Side-chain swaps in a minibinder for a GYD domain-containing protein

The starting design is a helical minibinder of 79 residues, modelled with its first helix lying across the target, a GYD domain-containing protein from the Terrabacteria group.

Target sequence: MLRPIPSAREGGTEMPVYVTLIKWTDQGRKAAADLPARVAQVDQRIQQAGGKVLGNYLTMGRFDQVAVIEVPDDETAAKLAIVVAGRGNATTETLRAFTMEEMKKLI

Starting design: MTPEEKQRLLQKFRMFRDHQVALPGSQIKTARQKLAAARKAGDKEGAAAYAAEVTTLKRKRRESKGVMNSLIKRVEAMQ

Near the beginning of that helix, binder Lys12 forms a salt bridge with target Asp64. In the middle, binder Met15, Phe16 and His19 face a surface built from the target's strands and neighbouring helices, including Trp24, Val39, Asn56 and Leu58. Farther along, binder Ser26 and Thr30 meet the polar target residues Asp43, Gln44 and Gln47.

All structures and outcomes here are computed rather than measured, with each swap's effect inferred from how a model rates the predicted interface. Each round makes one swap in the running best and is compared with it.

What does p.His19Phe do in the middle of the binding helix?

Prediction: The swap is predicted to strengthen binding and becomes part of the running best. Histidine touches target Val39 and hydrogen-bonds to target Asn56 and Gln65. Phenylalanine gives up the bonds but rests against the same residues and also reaches target Leu35. A nonpolar ring beside leucine and valine is probably worth more here than the polar links it replaces.

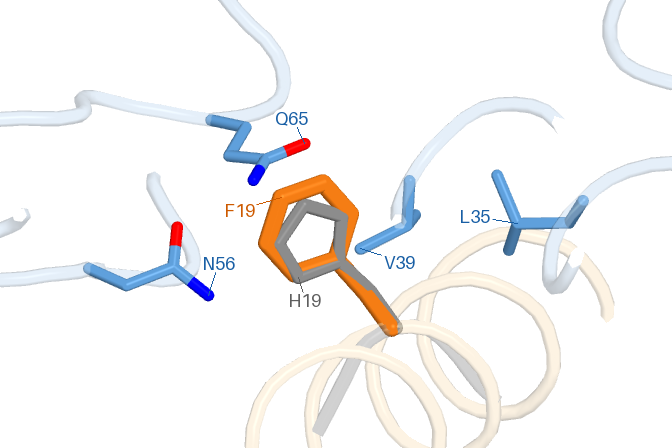
The p.His19Phe swap with target Leu35, Val39, Asn56 and Gln65, showing the old side chain in gray, the new one in orange and the target's residues in blue. Only one of the repeated predictions is pictured each time, with dashes for its possible hydrogen bonds; the discussion ignores those that don't recur across predictions.

What follows from p.Glu63Phe, in the binder's second helix?

Prediction: Stronger binding is expected, and the swap is carried forward. Neither side chain makes steady contact with the target. Elsewhere, binder Met15 gains target Ala32 and binder Ser26 adds hydrogen bonding to target Gln44, while binder Leu23 leaves target Val39. Any benefit seems indirect, and the contacts do not reveal its cause.

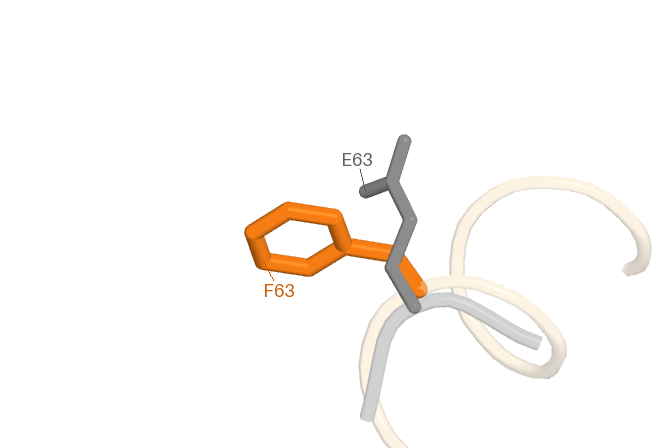
The p.Glu63Phe swap, with no target residue near enough to be drawn.

How does the design respond to p.Ser26Ile?

Prediction: Modelled binding is much weaker, so serine stays. It sits against target Ala40 and hydrogen-bonds to target Asp43 and Gln44. Isoleucine touches target Val39 and Ala40 but makes none of those bonds, and binder Met15 and Phe16 also lose contacts. This polar stretch of target helix seems to suit a small hydroxyl better than a branched hydrocarbon.

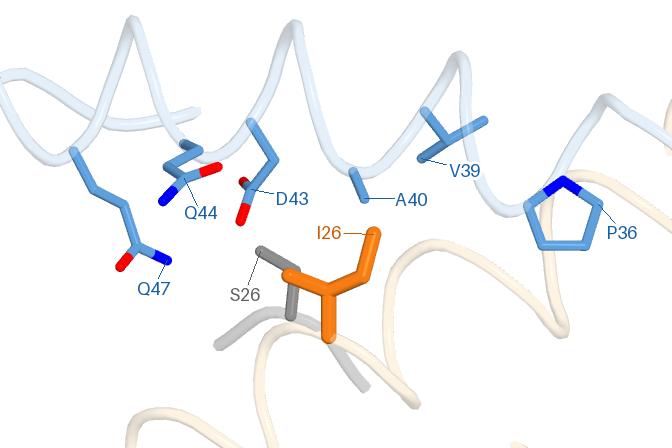
The p.Ser26Ile swap with target Pro36, Val39, Ala40, Asp43, Gln44 and Gln47.

What happens with p.Phe16Asn, facing the target's strands?

Prediction: Binding is predicted to stay about the same, and the running best keeps phenylalanine. The ring lies along target Asn56, Tyr57 and Leu58, whereas asparagine reaches only Leu58. Binder Leu23 and Met68 pick up target Asn56 and Leu58 respectively, and binder Lys12 bonds to the backbone of target Phe63. These adjustments may offset the missing ring.

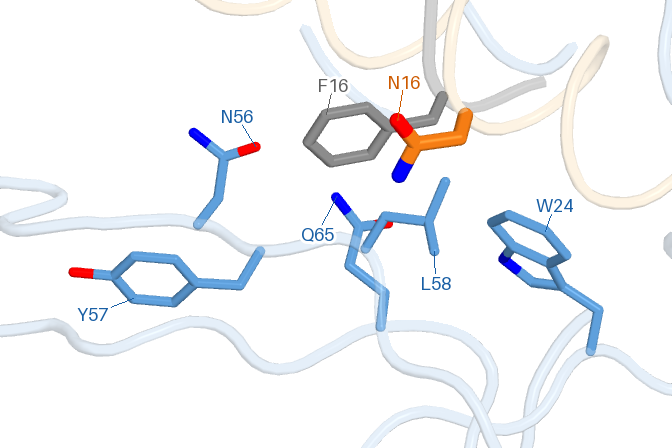
The p.Phe16Asn swap with target Trp24, Asn56, Tyr57, Leu58 and Gln65.

What is the effect of p.Gln27Val, farther along the helix?

Prediction: This swap is predicted to weaken binding sharply and is dropped. Glutamine only grazes target Asp43, Gln47 and Val53, and valine grazes Asp43 alone. The larger change is nearby, where binder Ser26 and Thr30 lose hydrogen bonds to target Gln44. Valine branches close to the backbone and is less comfortable in helices, so it may unsettle this segment.

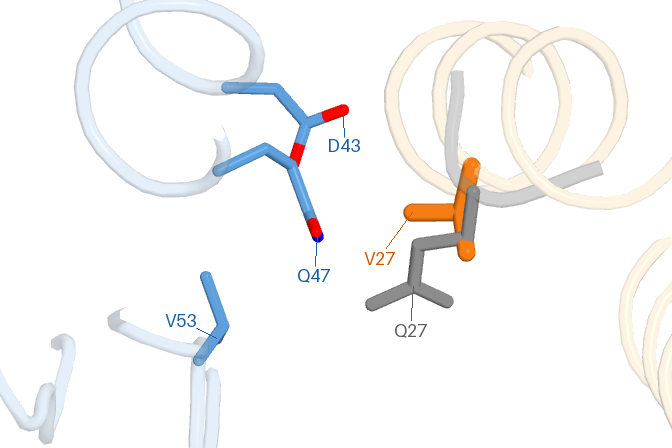
The p.Gln27Val swap with target Asp43, Gln47 and Val53.

How does p.Met15Leu fare beside target Trp24?

Prediction: The model expects weaker binding, and methionine remains. It touches target Trp24, Arg29 and Ala32, while leucine misses Ala32. Hydrogen bonds from binder Gln11, Ser26 and Thr30 are also lost, despite some added packing elsewhere. Both side chains are nonpolar, so methionine's longer, unbranched shape may be what matters.

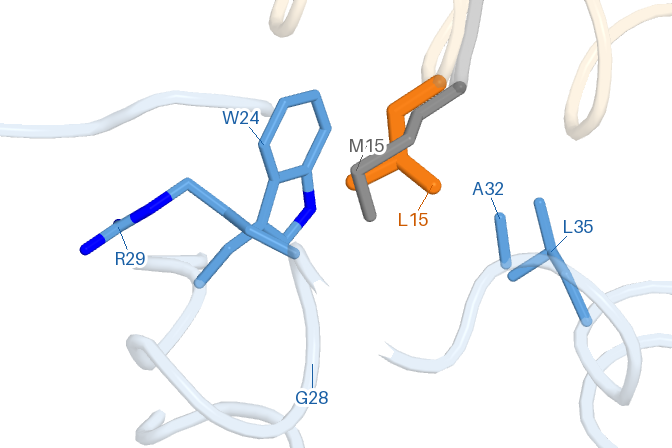
The p.Met15Leu swap with target Trp24, Gly28, Arg29, Ala32 and Leu35.

What does p.Gln11Tyr change near the start of the helix?

Prediction: A large loss of binding is predicted, and the swap is set aside. Glutamine lies against target Arg29 and hydrogen-bonds to its backbone. Tyrosine still touches Arg29 but lacks that bond, and the backbone of binder Ser26 loses its bond to target Gln44. A flexible amide can probably reach the target's main chain where a rigid ring cannot.

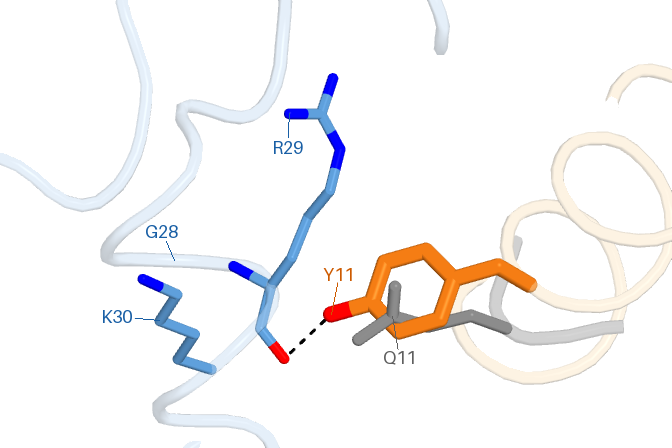
The p.Gln11Tyr swap with target Gly28, Arg29 and Lys30.

What comes of p.Phe16Met?

Prediction: Methionine is predicted to weaken binding, so the running best is unchanged. It meets target Asn56, Tyr57 and Leu58 just as phenylalanine does, though binder Gln20 loses its hydrogen bond to target Asn56. Since asparagine does about as well as phenylalanine while touching less, neither greasiness nor extent of contact explains this position.

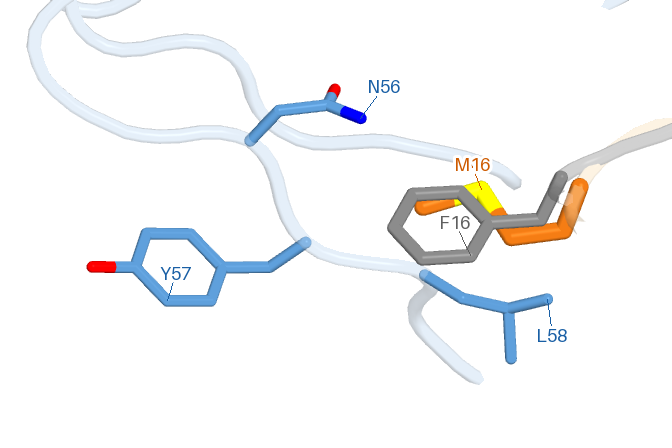
The p.Phe16Met swap with target Asn56, Tyr57 and Leu58.

What does p.Pro24Tyr do within the first helix?

Prediction: The swap strengthens predicted binding and joins the running best. Neither residue has a steady partner on the target. However, binder Phe19 gains contact with target Trp24 and Leu35, and binder Gln20 settles against target Asn56, while the salt bridge from binder Lys12 to target Asp64 disappears. Proline lacks the backbone hydrogen that helices use for bonding, so replacing it may help the helix seat itself.

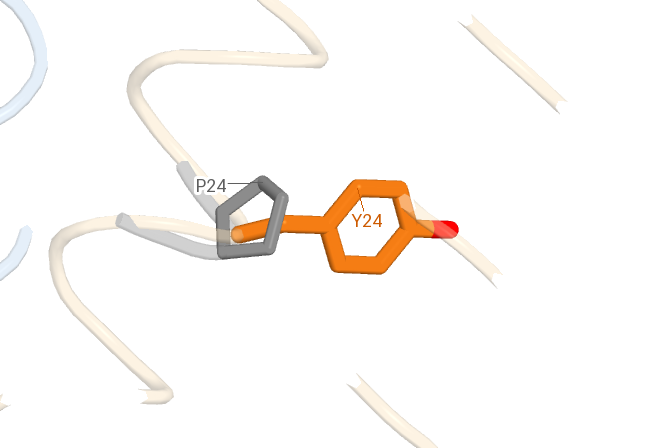
The p.Pro24Tyr swap, with no target residue close enough to appear.

And what about p.Met15Pro?

Prediction: Computed binding weakens, and the swap is not kept. Methionine now spans target Trp24, Arg29, Ala32 and Leu35, of which proline retains only Trp24. Binder Gln11 loses its bond to the backbone of target Arg29, although binder Lys12 gains polar links. Short reach is a likely cause, perhaps along with strain in the helix.

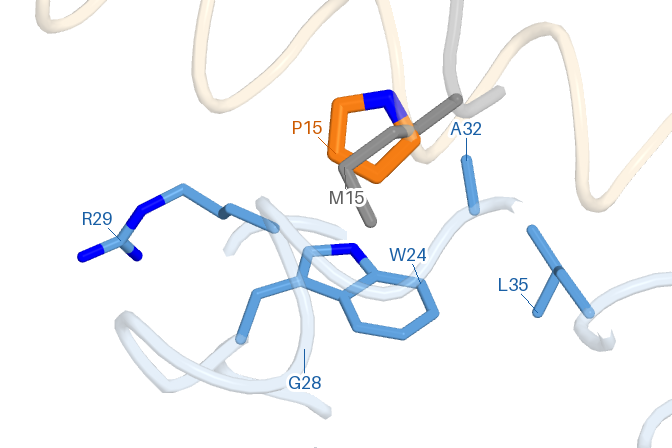
The p.Met15Pro swap with target Trp24, Gly28, Arg29, Ala32 and Leu35.

How does the charge reversal p.Lys12Glu play out?

Prediction: Binding is predicted to weaken greatly, and lysine is retained. It lies against target Leu58 and Asp64 and hydrogen-bonds to the backbone of target Thr59. With glutamate, the model cannot place the binder reliably, so there are no new contacts to interpret. Repulsion from target Asp64 and loss of the backbone bond are plausible reasons.

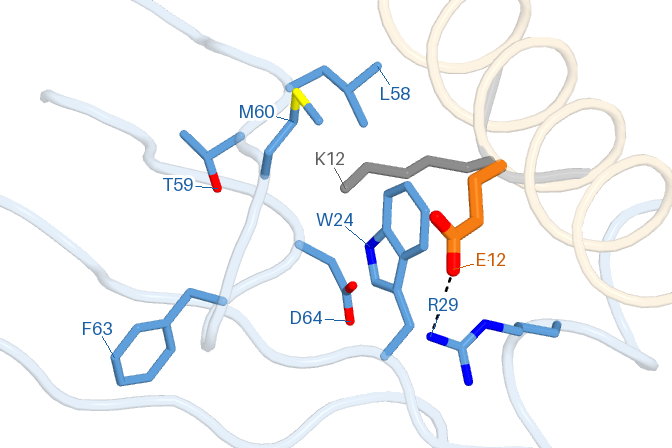
The p.Lys12Glu swap with target Trp24, Arg29, Leu58, Thr59, Met60, Phe63 and Asp64.

What results from p.Thr30Gln, at the far end of the interface?

Prediction: The swap is expected to weaken binding and is left behind. Threonine hydrogen-bonds to target Gln44 and Gln47. Glutamine still touches Gln47 but bonds to target Asp43 instead, and binder Ser26 loses its bonds to target Gln44. Polarity alone seems insufficient, with the shorter side chain better matched to this network.

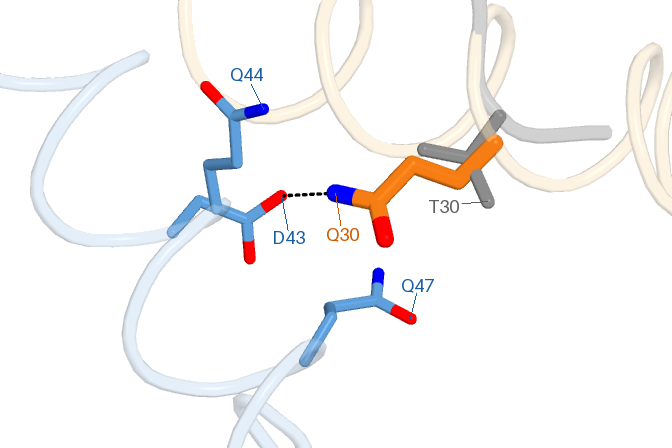
The p.Thr30Gln swap with target Asp43, Gln44 and Gln47.

Where does p.Met15Gln leave the design?

Prediction: Predicted binding falls steeply, so methionine stays. Glutamine is similar in length but keeps only target Trp24, losing target Arg29, Ala32 and Leu35. Binder Lys12 regains its salt bridge with target Asp64, without rescuing the design. Together with leucine and proline, this suggests that the position needs both reach and a nonpolar tip.

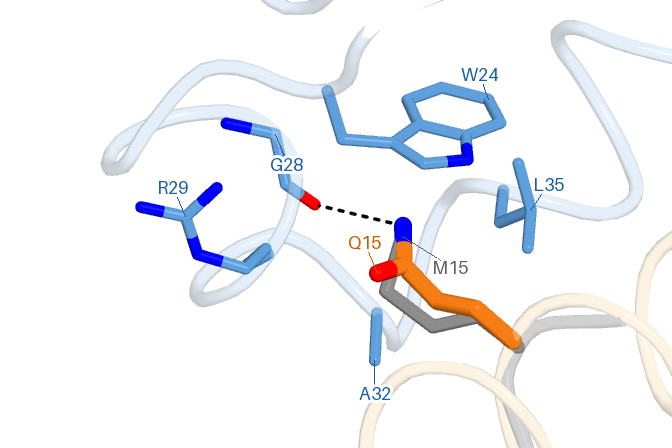
The p.Met15Gln swap with target Trp24, Gly28, Arg29, Ala32 and Leu35.

How does the interface take p.Phe16Ile?

Prediction: Much weaker binding is predicted, and phenylalanine is kept. The ring now touches target Asn56, Tyr57, Leu58 and Gln65, whereas the isoleucine design has no trustworthy placement on the target. Unlike phenylalanine, asparagine and methionine, isoleucine branches right beside the backbone, which may fit poorly here, though no contacts are available to test that idea.

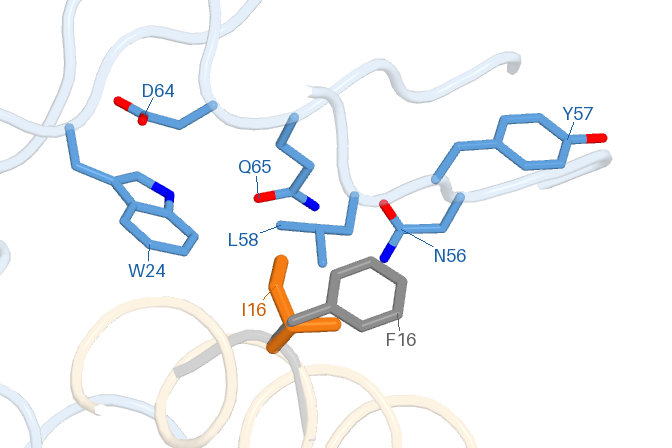
The p.Phe16Ile swap with target Trp24, Asn56, Tyr57, Leu58, Asp64 and Gln65.

What does p.Arg8His do at the edge of the site?

Prediction: Little changes in predicted binding, and the running best keeps arginine. It sits near target Arg29, bringing positive charges together, while histidine has no steady target contact. Removing that pairing brings no clear gain, perhaps because the repulsion is small at the rim of the interface.

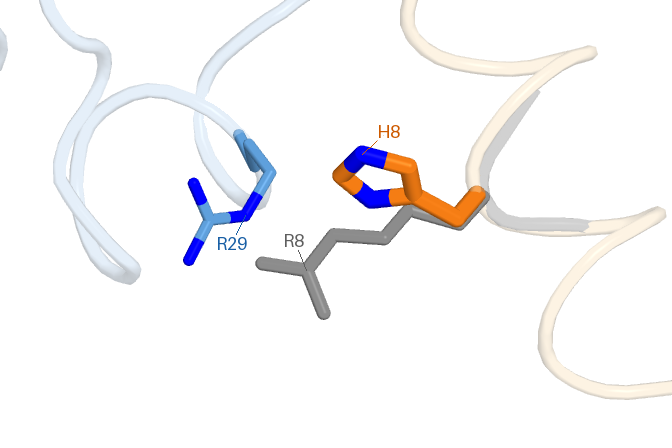
The p.Arg8His swap with target Arg29.

What is the outcome of p.Phe19Gln?

Prediction: The swap is predicted to weaken binding substantially and is discarded. Phenylalanine nestles among target Trp24, Leu35, Val39, Asn56 and Gln65. Glutamine keeps Leu35 and Val39 and hydrogen-bonds to Gln65, but loses Trp24 and Asn56. As with the original histidine, polar bonding appears to be a poor substitute for a nonpolar ring filling this space.

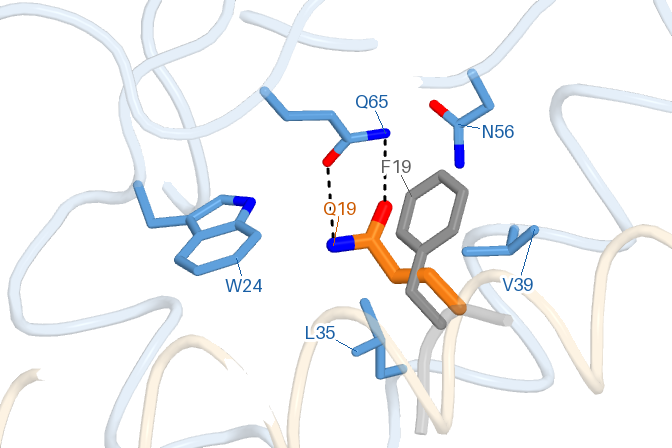
The p.Phe19Gln swap with target Trp24, Leu35, Val39, Asn56 and Gln65.

The best design overall carries p.His19Phe, p.Pro24Tyr and p.Glu63Phe. Its interface is modelled with confidence, and it is predicted to bind far more strongly than the start.

Final design: MTPEEKQRLLQKFRMFRDFQVALYGSQIKTARQKLAAARKAGDKEGAAAYAAEVTTLKRKRRFSKGVMNSLIKRVEAMQ

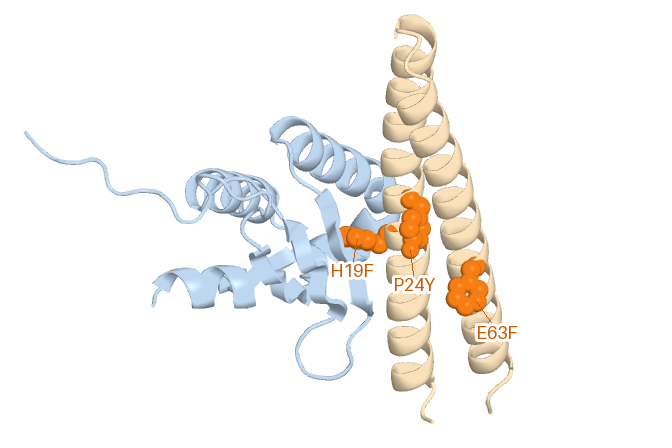
The whole final complex, with the target in pale blue, the binder in pale orange and the side chains that differ from the start as orange spheres.

What does this target want from a binder?

The predictions favor a helix with a nonpolar centre and polar anchors on either side. In the centre, they favor phenylalanine at binder position 19 and long, nonpolar methionine at 15, together covering target Trp24, Ala32, Leu35 and Val39. Phenylalanine at 16 suits the target's strands, although asparagine does about as well.

On one side, they favor binder Gln11 and positively charged Lys12, each bonding to the target's backbone. On the other, they favor the small hydroxyl side chains of binder Ser26 and Thr30 facing target Asp43, Gln44 and Gln47, with glutamine kept at binder position 27. Binder Tyr24 and Phe63 are also favored, apparently through indirect effects.

The predictions argue against proline at binder positions 15 and 24, glutamine at 15, 19 or 30, leucine at 15, tyrosine at 11 and a negative charge at 12. They also disfavor methionine at 16, and side chains that branch beside the backbone at 16, 26 and 27.